# Nanobody substitutions at a helical site on a monooxygenase

The target was a monooxygenase from Hyphomicrobiales, or possibly one domain of it. Its site comprised helical segments and adjoining loops, with nonpolar side chains next to charged ones. The binder was a 122-residue nanobody (VHH). All structures and binding effects described here were computed, not measured.

Target sequence: MTTLLQFDFAFDGPWGKDLEPACRELADDIAAQPGLIWKLWGENPVARRSSGVYLFETPEAAEAYIAKHTPRLAAFGVADPGLSRFTLNLPLSRATRAPL

Starting nanobody: QVQLQESGGGLVQAGGSLRLSCAASGTRFESRISGWYRQAPGKERELVAGINPFGRTNYADSVKGRFTISRDNAKNTVYLQMNSLKPEDTAVYYCAVQRDVSLPFTEENDYWGQGTQVTVSS

Co-folded model of the target and the binder:
């Protein structure tokens, strides 16, 4: 079953164009993650929050990613990220033009 | 091929300062965790200082307040500024960089330079 995954956490920057070089290799590695359909990278510099929203082919692929990414976030100084897992409502998502 | 070249080591009297440099080719410090280890004769290798892609730094307790790690992304170079040096700081200093962004920054998972000797005389 298609799985929607979200990491959400406090983040002090960098932001936007300044974040891109710091995360280039990370983004390449994530793009190669087995079972990943896509990731959206979200940032809120005012609230000082960062978020990743992911679509995975299966819950098993999402769990493998969580196991890999959680310690990586800790090494980047992100402790105790918020983590949410959802099964995708495919008909409603299609009706609102989700990139599936 | 990743190569790390350290420079700036040498002999200095206690209380003095040195600045170590580590230039990389084949990898970018900007997107990887990197840092400095040291190994004194007869001692285990220890992590001295680290810097992550976001500019966050960490230090061994023995060097906090005296050593500063920094990175110049345009030169693809990491620095260790060592102030108030003590004879206990005498060691070979090694630059290291994360081999793969999916792996922890640890002794067994990093690329390493050949090291530069720092000797602090009393």
């Amino acid at each position: 079953m298609t799985t929607l995954l979200q990491f959400d956490f406090a983040f002090d920057g960098p932001w936007g164009k300044d974040l891109e070089p710091a995360c280039r290799e990370l983004a390449d590695d994530i793009a190669a993650q087995p079972g990943l359909i896509w990731k959206l990278w979200g940032e809120n510099p005012v609230a000082r929050r960062s978020s990743g929203v992911y679509l995975f082919e299966t819950p098993e692929a999402a769990e493998a990613y969580i196991a890999k990414h959680t310690p990586r976030l800790a090494a980047f100084g992100v402790a105790d990220p918020g983590l949410s897992r959802f099964t995708l409502n495919l008909p409603l998502s299609r009706a609102t033009r989700a990139p599936l | 091929q990743v190569q790390l070249q350290e420079s700036g080591g040498g002999l200095v009297q206690a209380g003095g300062s040195l600045r170590l440099s580590c230039a990389a080719s084949g990898t970018r410090f900007e997107s990887r965790i990197s840092g400095w280890y040291r190994q004194a004769p007869g001692k285990e290798r220890e992590l001295v200082a680290g810097i992550n892609p976001f500019g966050r730094t960490n230090y061994a307790d023995s060097v906090k307040g005296r050593f500063t790690i920094s990175r110049d992304n345009a030169k693809n170079t990491v620095y260790l500024q060592m102030n108030s040096l003590k004879p206990e700081d005498t060691a070979v200093y090694y630059c290291a960089v994360q081999r793969d962004v999916s792996l922890p920054f640890t002794e067994e998972n990093d690329y390493w330079g050949q090291g530069t000797q720092v000797t602090v005389s009393s």

Residues are numbered sequentially along each chain, without an antibody numbering scheme. In the starting model, the binder's CDR1 loop met target Glu25, Ala75 and Phe76, CDR2 covered a nonpolar patch that included Phe76, and CDR3 lay against Glu25 and Asp29. Each design was made from, and compared with, the best one so far, called the reference. All substitutions were in the binder.

## CDR2 and target Phe76

Design 1 carried R32K/N52T/P53L. Arg32 had formed a salt bridge with target Glu25, Asn52 had packed on target Phe76 and hydrogen-bonded to its backbone, and Pro53 had touched Ala22 and Phe76. The design was predicted to bind better and became the reference. Lys32 kept the salt bridge, while Thr52 and Leu53 both rested on Phe76, without the hydrogen bond. Binder Val101 also reached Phe76, losing its contact with Asp29. Better nonpolar cover of the aromatic ring may have outweighed the lost bond, although no single substitution could be credited.

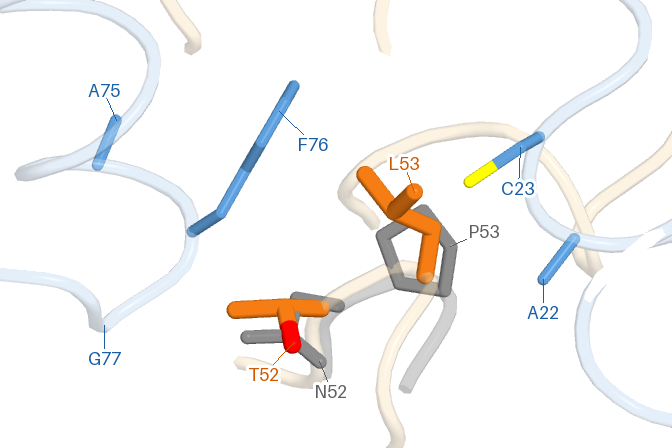
N52T and P53L near target Ala22, Ala75 and Phe76, with old side chains in gray, new ones in orange and target residues in blue. The close-ups each come from a single predicted structure, whose polar contacts are dashed; only those that persist from model to model count as bonds in the text.

Design 2 introduced K32R/T52N/S102G/L103R. Lys32 had paired with target Glu25 and Thr52 had packed on Phe76; Ser102 had only grazed Asp29, Lys68 and Arg72, and Leu103 had no steady partner. It was predicted to bind worse. Arg32 kept the salt bridge and Asn52 regained the backbone hydrogen bond, but binder residues 52 and 101 no longer packed on Phe76. The polar bond was perhaps a poor exchange for that cover.

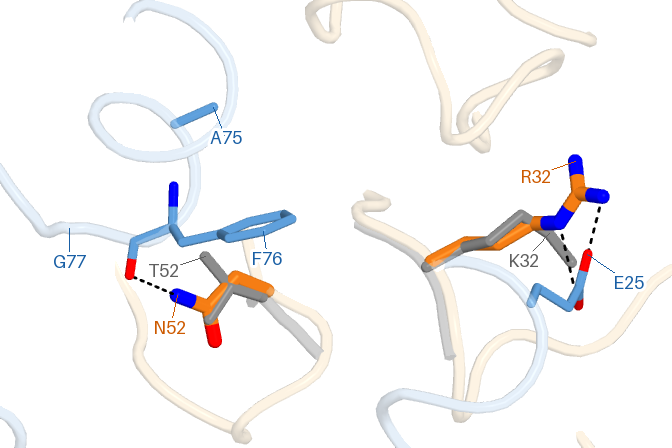
T52N and K32R with target Glu25, Ala75 and Phe76.

In design 3, K32R/L53P/S102G replaced the lysine paired with target Glu25, the leucine on Phe76 and the marginally engaged serine. These substitutions were expected to hurt substantially. Pro53 touched Ala22 and Phe76, and binder Val101 exchanged Phe76 for Asp29. Such small contact changes did not explain the size of the loss, though proline and glycine could both have altered loop geometry.

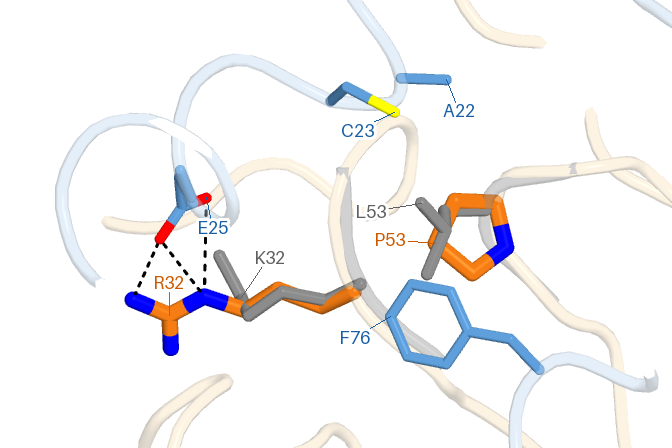
L53P and K32R with target Ala22, Glu25 and Phe76.

## The pocket around binder Phe54 and its flanks

Design 4 combined E30T/T52K/L53A/F54Y. Glu30 had rested on target Pro21, Thr52 and Leu53 on Phe76, and Phe54 in a pocket formed by Phe11, Pro14, Leu19, Cys23 and Phe76. It was predicted to bind far worse, and no reliable binding pose emerged. Adding a charge and a hydroxyl to this nonpolar region, while trimming the leucine, plausibly disrupted the packing.

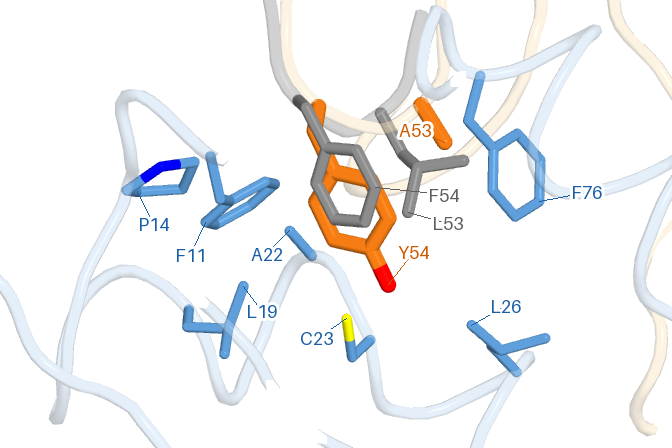
F54Y and L53A overlaid on the reference pose, with target Phe11, Pro14, Leu19 and Phe76.

I33V/F54Q/V101L, in design 5, altered the isoleucine on target Ala75 and Phe76, the pocket phenylalanine, and the valine on Glu25 and Phe76. Predicted binding was much worse, with the nanobody's placement uncertain. Glutamine's amide would be poorly satisfied among nonpolar side chains, but the two other changes beside Phe76 may also have contributed.

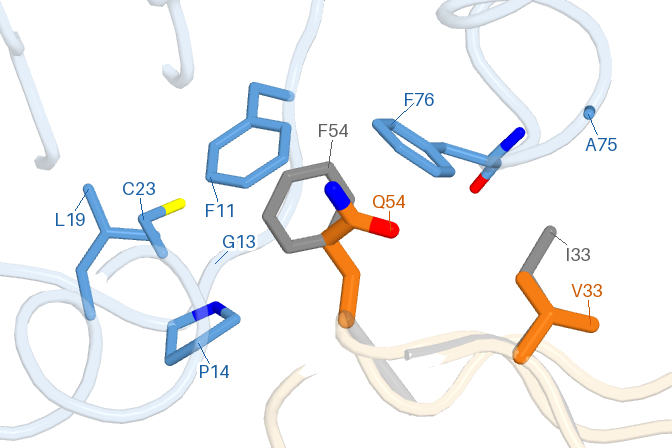
F54Q and I33V superimposed on the reference pose, with target Phe11, Leu19, Ala75 and Phe76.

Design 6 carried R28I/V101F. Arg28 had lain at the fringe of target Glu25, and Val101 had packed against Glu25 and Phe76. The pair was expected to hurt considerably. Phe101 nevertheless touched Glu25, Leu26, Asp29 and Phe76, and its backbone hydrogen-bonded to Arg72, while binder Lys32 stopped packing on Glu25. The added contacts did not account for the result; one possibility was that the large ring crowded two acidic groups that prefer water.

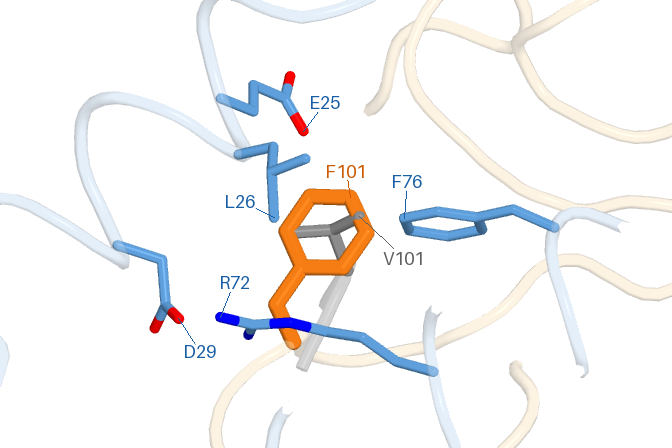
V101F among target Glu25, Leu26, Asp29, Arg72 and Phe76.

Design 7 introduced E30L/L53Y/F54W/S102K, replacing the contacts with target Pro21, Phe76 and the pocket, along with the serine near Lys68 and Arg72. It was predicted to bind much worse and could not be placed with confidence. Adjacent tyrosine and tryptophan may have been too bulky, and Lys102 would have brought positive charge near two basic target residues.

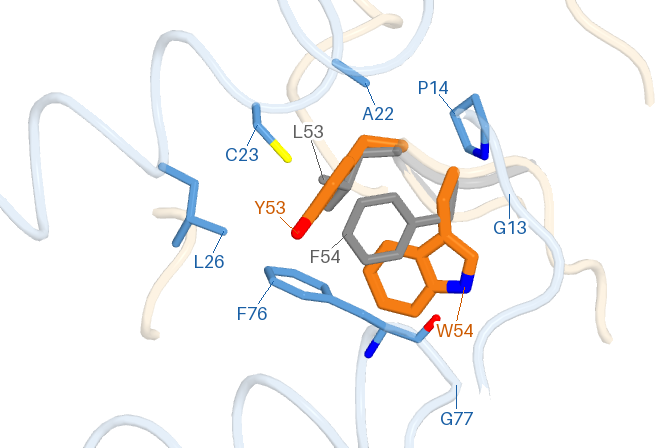
F54W and L53Y laid onto the reference pose, with target Pro14, Ala22, Cys23 and Phe76.

In design 8, L53E/R56L changed the leucine on target Phe76 and an arginine that, in this reference, hydrogen-bonded to the backbone of Gly13. A large loss of binding was predicted, leaving no dependable pose. Glutamate would have set a charge against a nonpolar surface, and a leucine side chain could not have supplied the hydrogen bond.

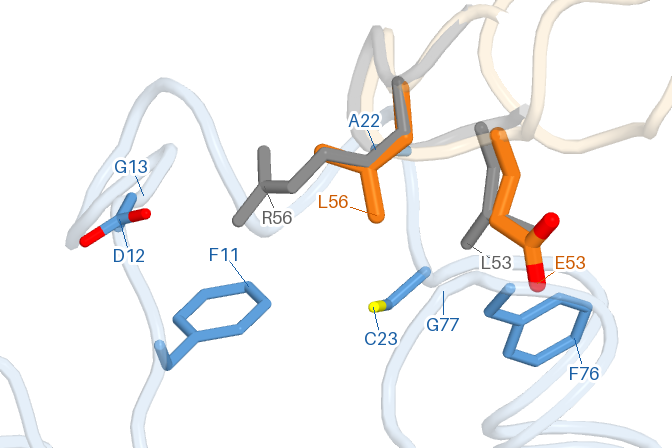
R56L and L53E overlaid on the reference pose, with target Asp12, Gly13 and Phe76.

Design 9, T52I/F54Y, enlarged the threonine on target Phe76 and added a hydroxyl to the pocket ring. It too was predicted to bind far worse, and its pose was unresolved. F54Y was shared with design 4, which suggested little tolerance for a polar group in the pocket, although crowding by Ile52 could not be excluded.

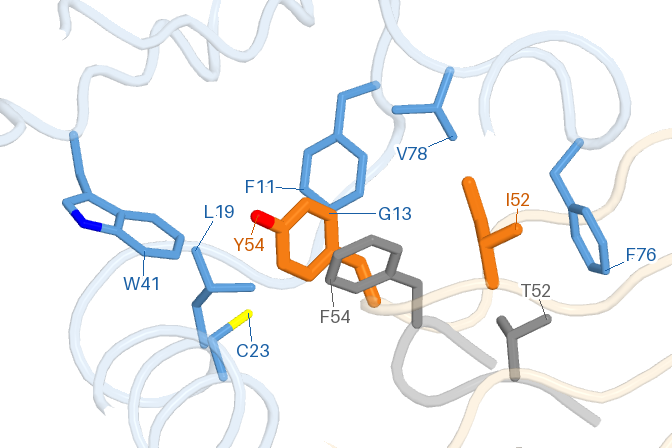
F54Y and T52I with target Phe11, Leu19, Cys23 and Phe76.

## CDR1 and the edges of the site

Design 10 carried E30M/I33F. Glu30 had touched target Pro21, and Ile33 had packed on Ala75 and Phe76. The substitutions were expected to hurt greatly, and the modelled complex was unreliable. Both new side chains were nonpolar, so hydrophobicity alone appeared insufficient; a rigid ring may not have fitted the space that isoleucine occupied.

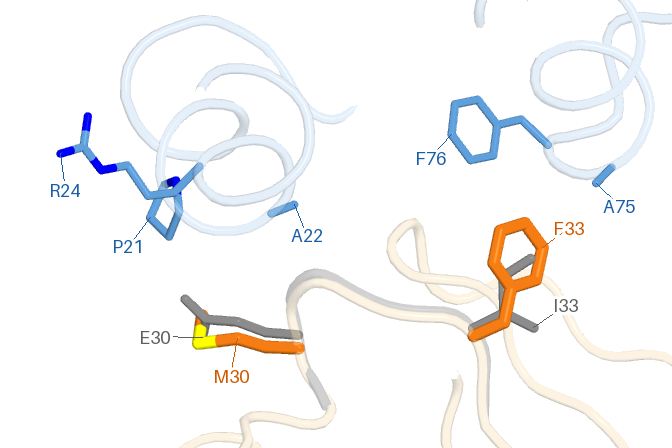
I33F and E30M with target Pro21, Ala75 and Phe76.

R56N/V101Y/S102R made up design 11. The original residues had bonded to target Gly13, packed on Glu25 and Phe76, and skirted Asp29, Lys68 and Arg72, respectively. Binding was predicted to be far worse, with no well-defined pose. As in designs 5 and 6, position 101 had grown, which suggested limited room there, but the shortened residue 56 and the new charge at 102 were also possible causes.

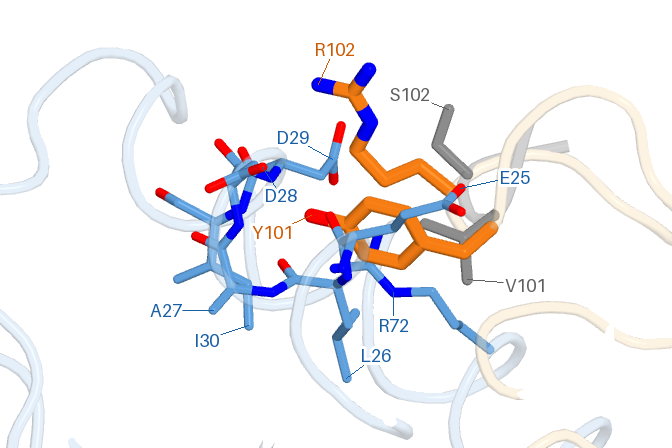
V101Y and S102R placed on the reference pose, with target Glu25, Leu26, Asp29 and Arg72.

Design 12 combined S31W/K32R/L53G/F54L. Ser31 had hydrogen-bonded to target Glu25 alongside the Lys32 salt bridge, while Leu53 and Phe54 had covered Phe76 and the pocket. It was predicted to bind much worse, and no trustworthy pose was found. Tryptophan removed the small hydroxyl donor, and glycine and leucine probably left the nonpolar patch underfilled.

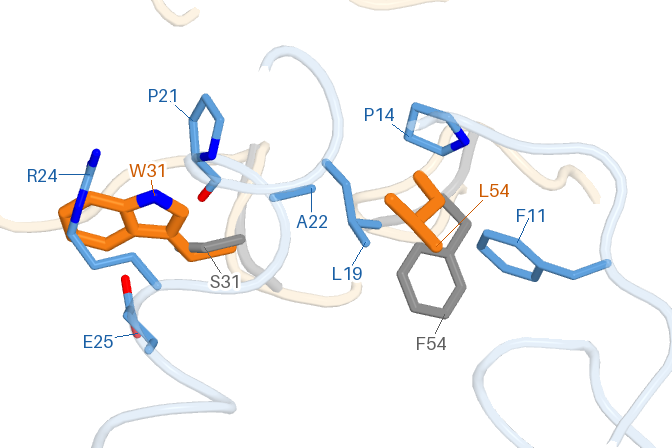
F54L and S31W superimposed on the reference pose, with target Phe11, Leu19, Pro21 and Glu25.

Design 13, S31A/I33T, changed the serine bonded to target Glu25 and the isoleucine on Ala75 and Phe76. These modest chemical changes were expected to hurt badly. Ala31 still touched Glu25 but could not form the hydrogen bond, and Thr33 made no steady target contact. Either loss, or both, could have explained the outcome.

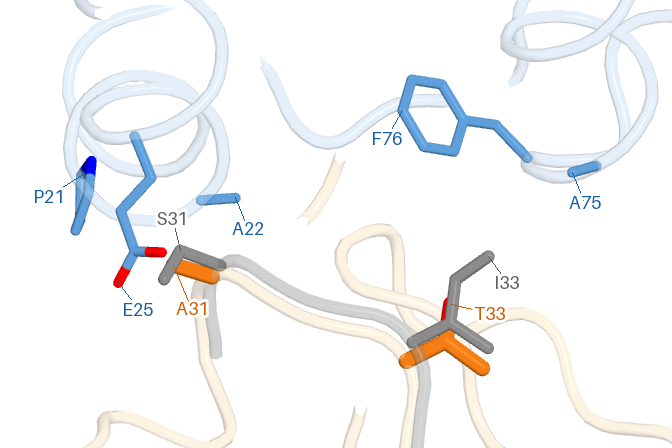
S31A and I33T with target Glu25, Ala75 and Phe76.

In design 14, L53T/R56Y replaced the leucine on target Phe76 and the arginine bonded to Gly13. The prediction was for much worse binding, without a settled pose. Threonine offered less nonpolar surface than leucine, and tyrosine lacked the flexibility and charge that may have suited arginine to the target's loop.

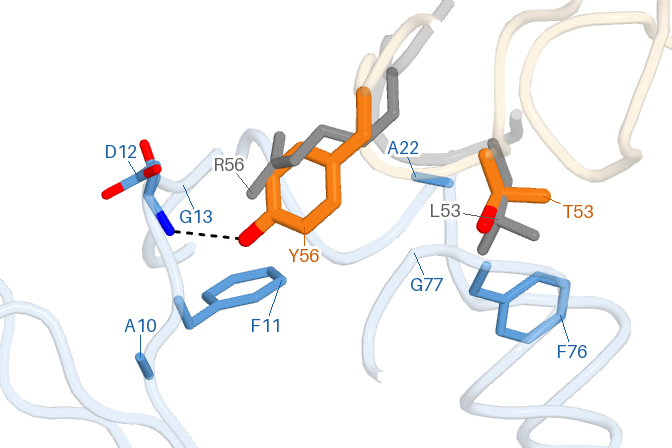
R56Y and L53T with target Asp12, Gly13, Ala22 and Phe76.

## Peripheral positions and the loop contacts

Design 15 carried N58D/D110V, in CDR2 and CDR3, where neither original residue had a steady target contact. It was predicted to bind better and became the reference. The new residues also stayed clear of the target, but binder Ser102 gained hydrogen bonds to target Asp29 and Arg72. The effect was presumably indirect, perhaps through the conformation of CDR3, and the two substitutions were not tested separately.

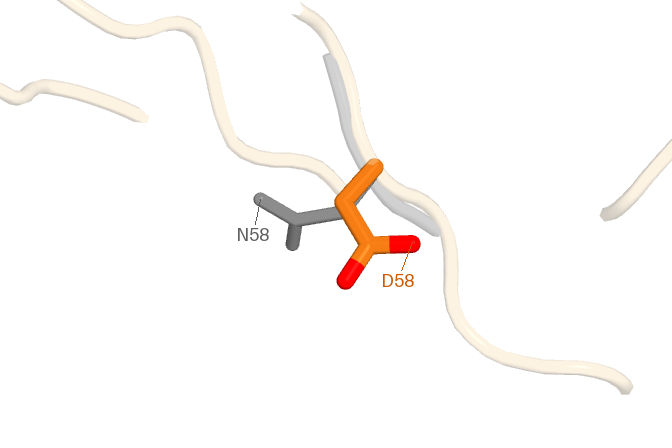
N58D, with no target residue close enough to be drawn.

Design 16 introduced I33T/S34T/T52N/L53P. Ile33, Thr52 and Leu53 had all packed on target Phe76, whereas Ser34 had no steady contact. This combination was expected to hurt severely. Thr33 disengaged, Asn52 kept only a backbone hydrogen bond to Phe76, and Pro53 touched only Ala22. Binder Val101 also left Phe76, and Ser102 lost both hydrogen bonds. Uncovering the aromatic ring from several sides was the likeliest cause.

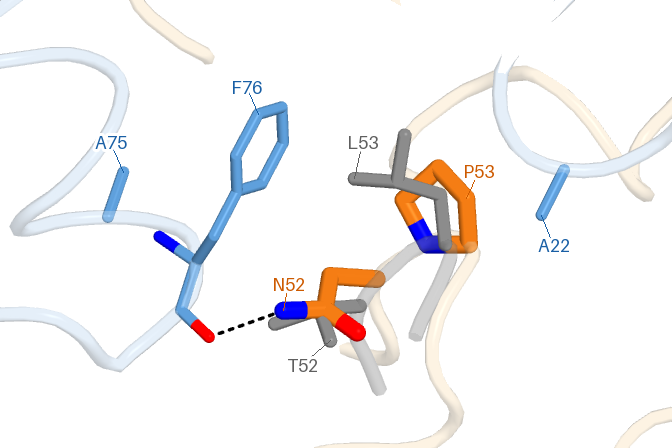
T52N and L53P with target Ala22, Ala75 and Phe76.

Design 17 combined R28T/S31T/L103R/F105P. Arg28 had brushed target Glu25 and Ser31 had hydrogen-bonded to it, while Leu103 and Phe105 had no steady partners. The set was expected to help, and the design became the reference. Thr31 kept the hydrogen bond and also packed on target Ala22, as did binder Leu53. In CDR3, Pro104 met target Pro71, and the Val101 backbone bonded to Arg72. These gains came despite lost contacts between Val101 and Phe76 and between Ser102 and Asp29, and less packing of Lys32 on Glu25. Threonine's extra methyl and a proline-stiffened CDR3 were plausible contributors, but neither was isolated.

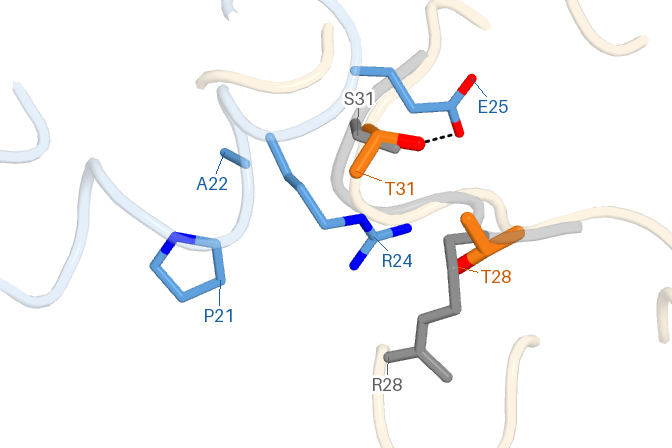
S31T and R28T with target Pro21, Ala22 and Glu25.

In design 18, T52N/L53P/S102G/V110L replaced the threonine on target Phe76, the leucine on Ala22 and Phe76, the lightly engaged serine and a valine away from the target. It was predicted to bind far worse. Asn52 again traded packing for a backbone hydrogen bond, Pro53 kept leucine's partners, and binder Thr31 lost Ala22. The result agreed with earlier returns to asparagine and proline, although the contacts explained its size only in part.

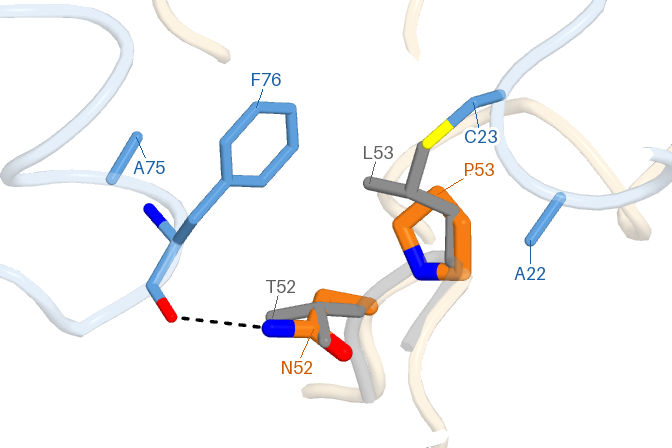
L53P and T52N with target Ala22, Cys23 and Phe76.

Design 19 carried T28R/K32R/T52N/R56I. Thr28 had lain at the edge of target Glu25, Lys32 had formed the salt bridge to it, Thr52 had packed on Phe76, and Arg56 by then rested on Gly77. Much worse binding was predicted, and the pose was uncertain. The first three residues had all been present in the starting complex, which cast suspicion on R56I without proving it responsible.

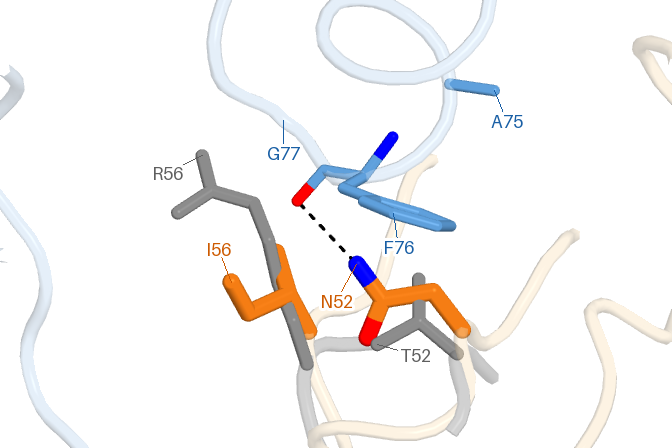
T52N and R56I with target Ala75, Phe76 and Gly77.

## The interface as a whole

Design 17 was the best overall. It had a confidently modelled interface and was predicted to bind far better than the starting nanobody, from which it differed by R28T/S31T/R32K/N52T/P53L/N58D/L103R/F105P/D110V.

Final nanobody: QVQLQESGGGLVQAGGSLRLSCAASGTTFETKISGWYRQAPGKERELVAGITLFGRTDYADSVKGRFTISRDNAKNTVYLQMNSLKPEDTAVYYCAVQRDVSRPPTEENVYWGQGTQVTVSS

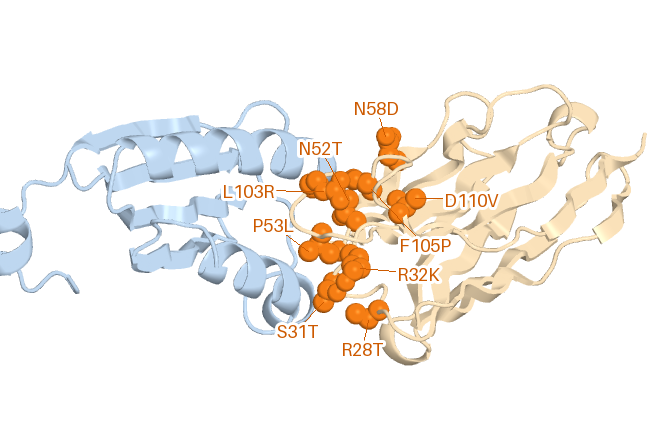
The final complex, with the target in pale blue, the binder in pale orange and side chains that differ from the start as orange spheres.

Because every design changed several residues, preferences at single positions remained inferences. The predictions favored a closely fitted, largely nonpolar surface around target Phe76, made of binder Ile33, Thr52 and Leu53, with Phe54 in the pocket lined by Phe11, Pro14, Leu19 and Cys23. At target Glu25, they favored a small hydroxyl side chain at binder position 31, lysine at 32 for the salt bridge, and a compact valine at 101. Binder Glu30 on Pro21, Arg56 beside Gly77 and Pro104 on Pro71 completed the rim, and residues with no direct contact also appeared to matter.

The predictions disfavored designs with a polar, smaller or larger residue in place of Phe54, a bulkier one at 101, or any tested replacement of Glu30, Ile33 or Arg56. The same held for a return to Asn52 or Pro53, or a charge at either position. Overall, they favored side chains sized to the nonpolar patch, with polar groups directed at the target's charged residues, over added bulk or extra contacts alone.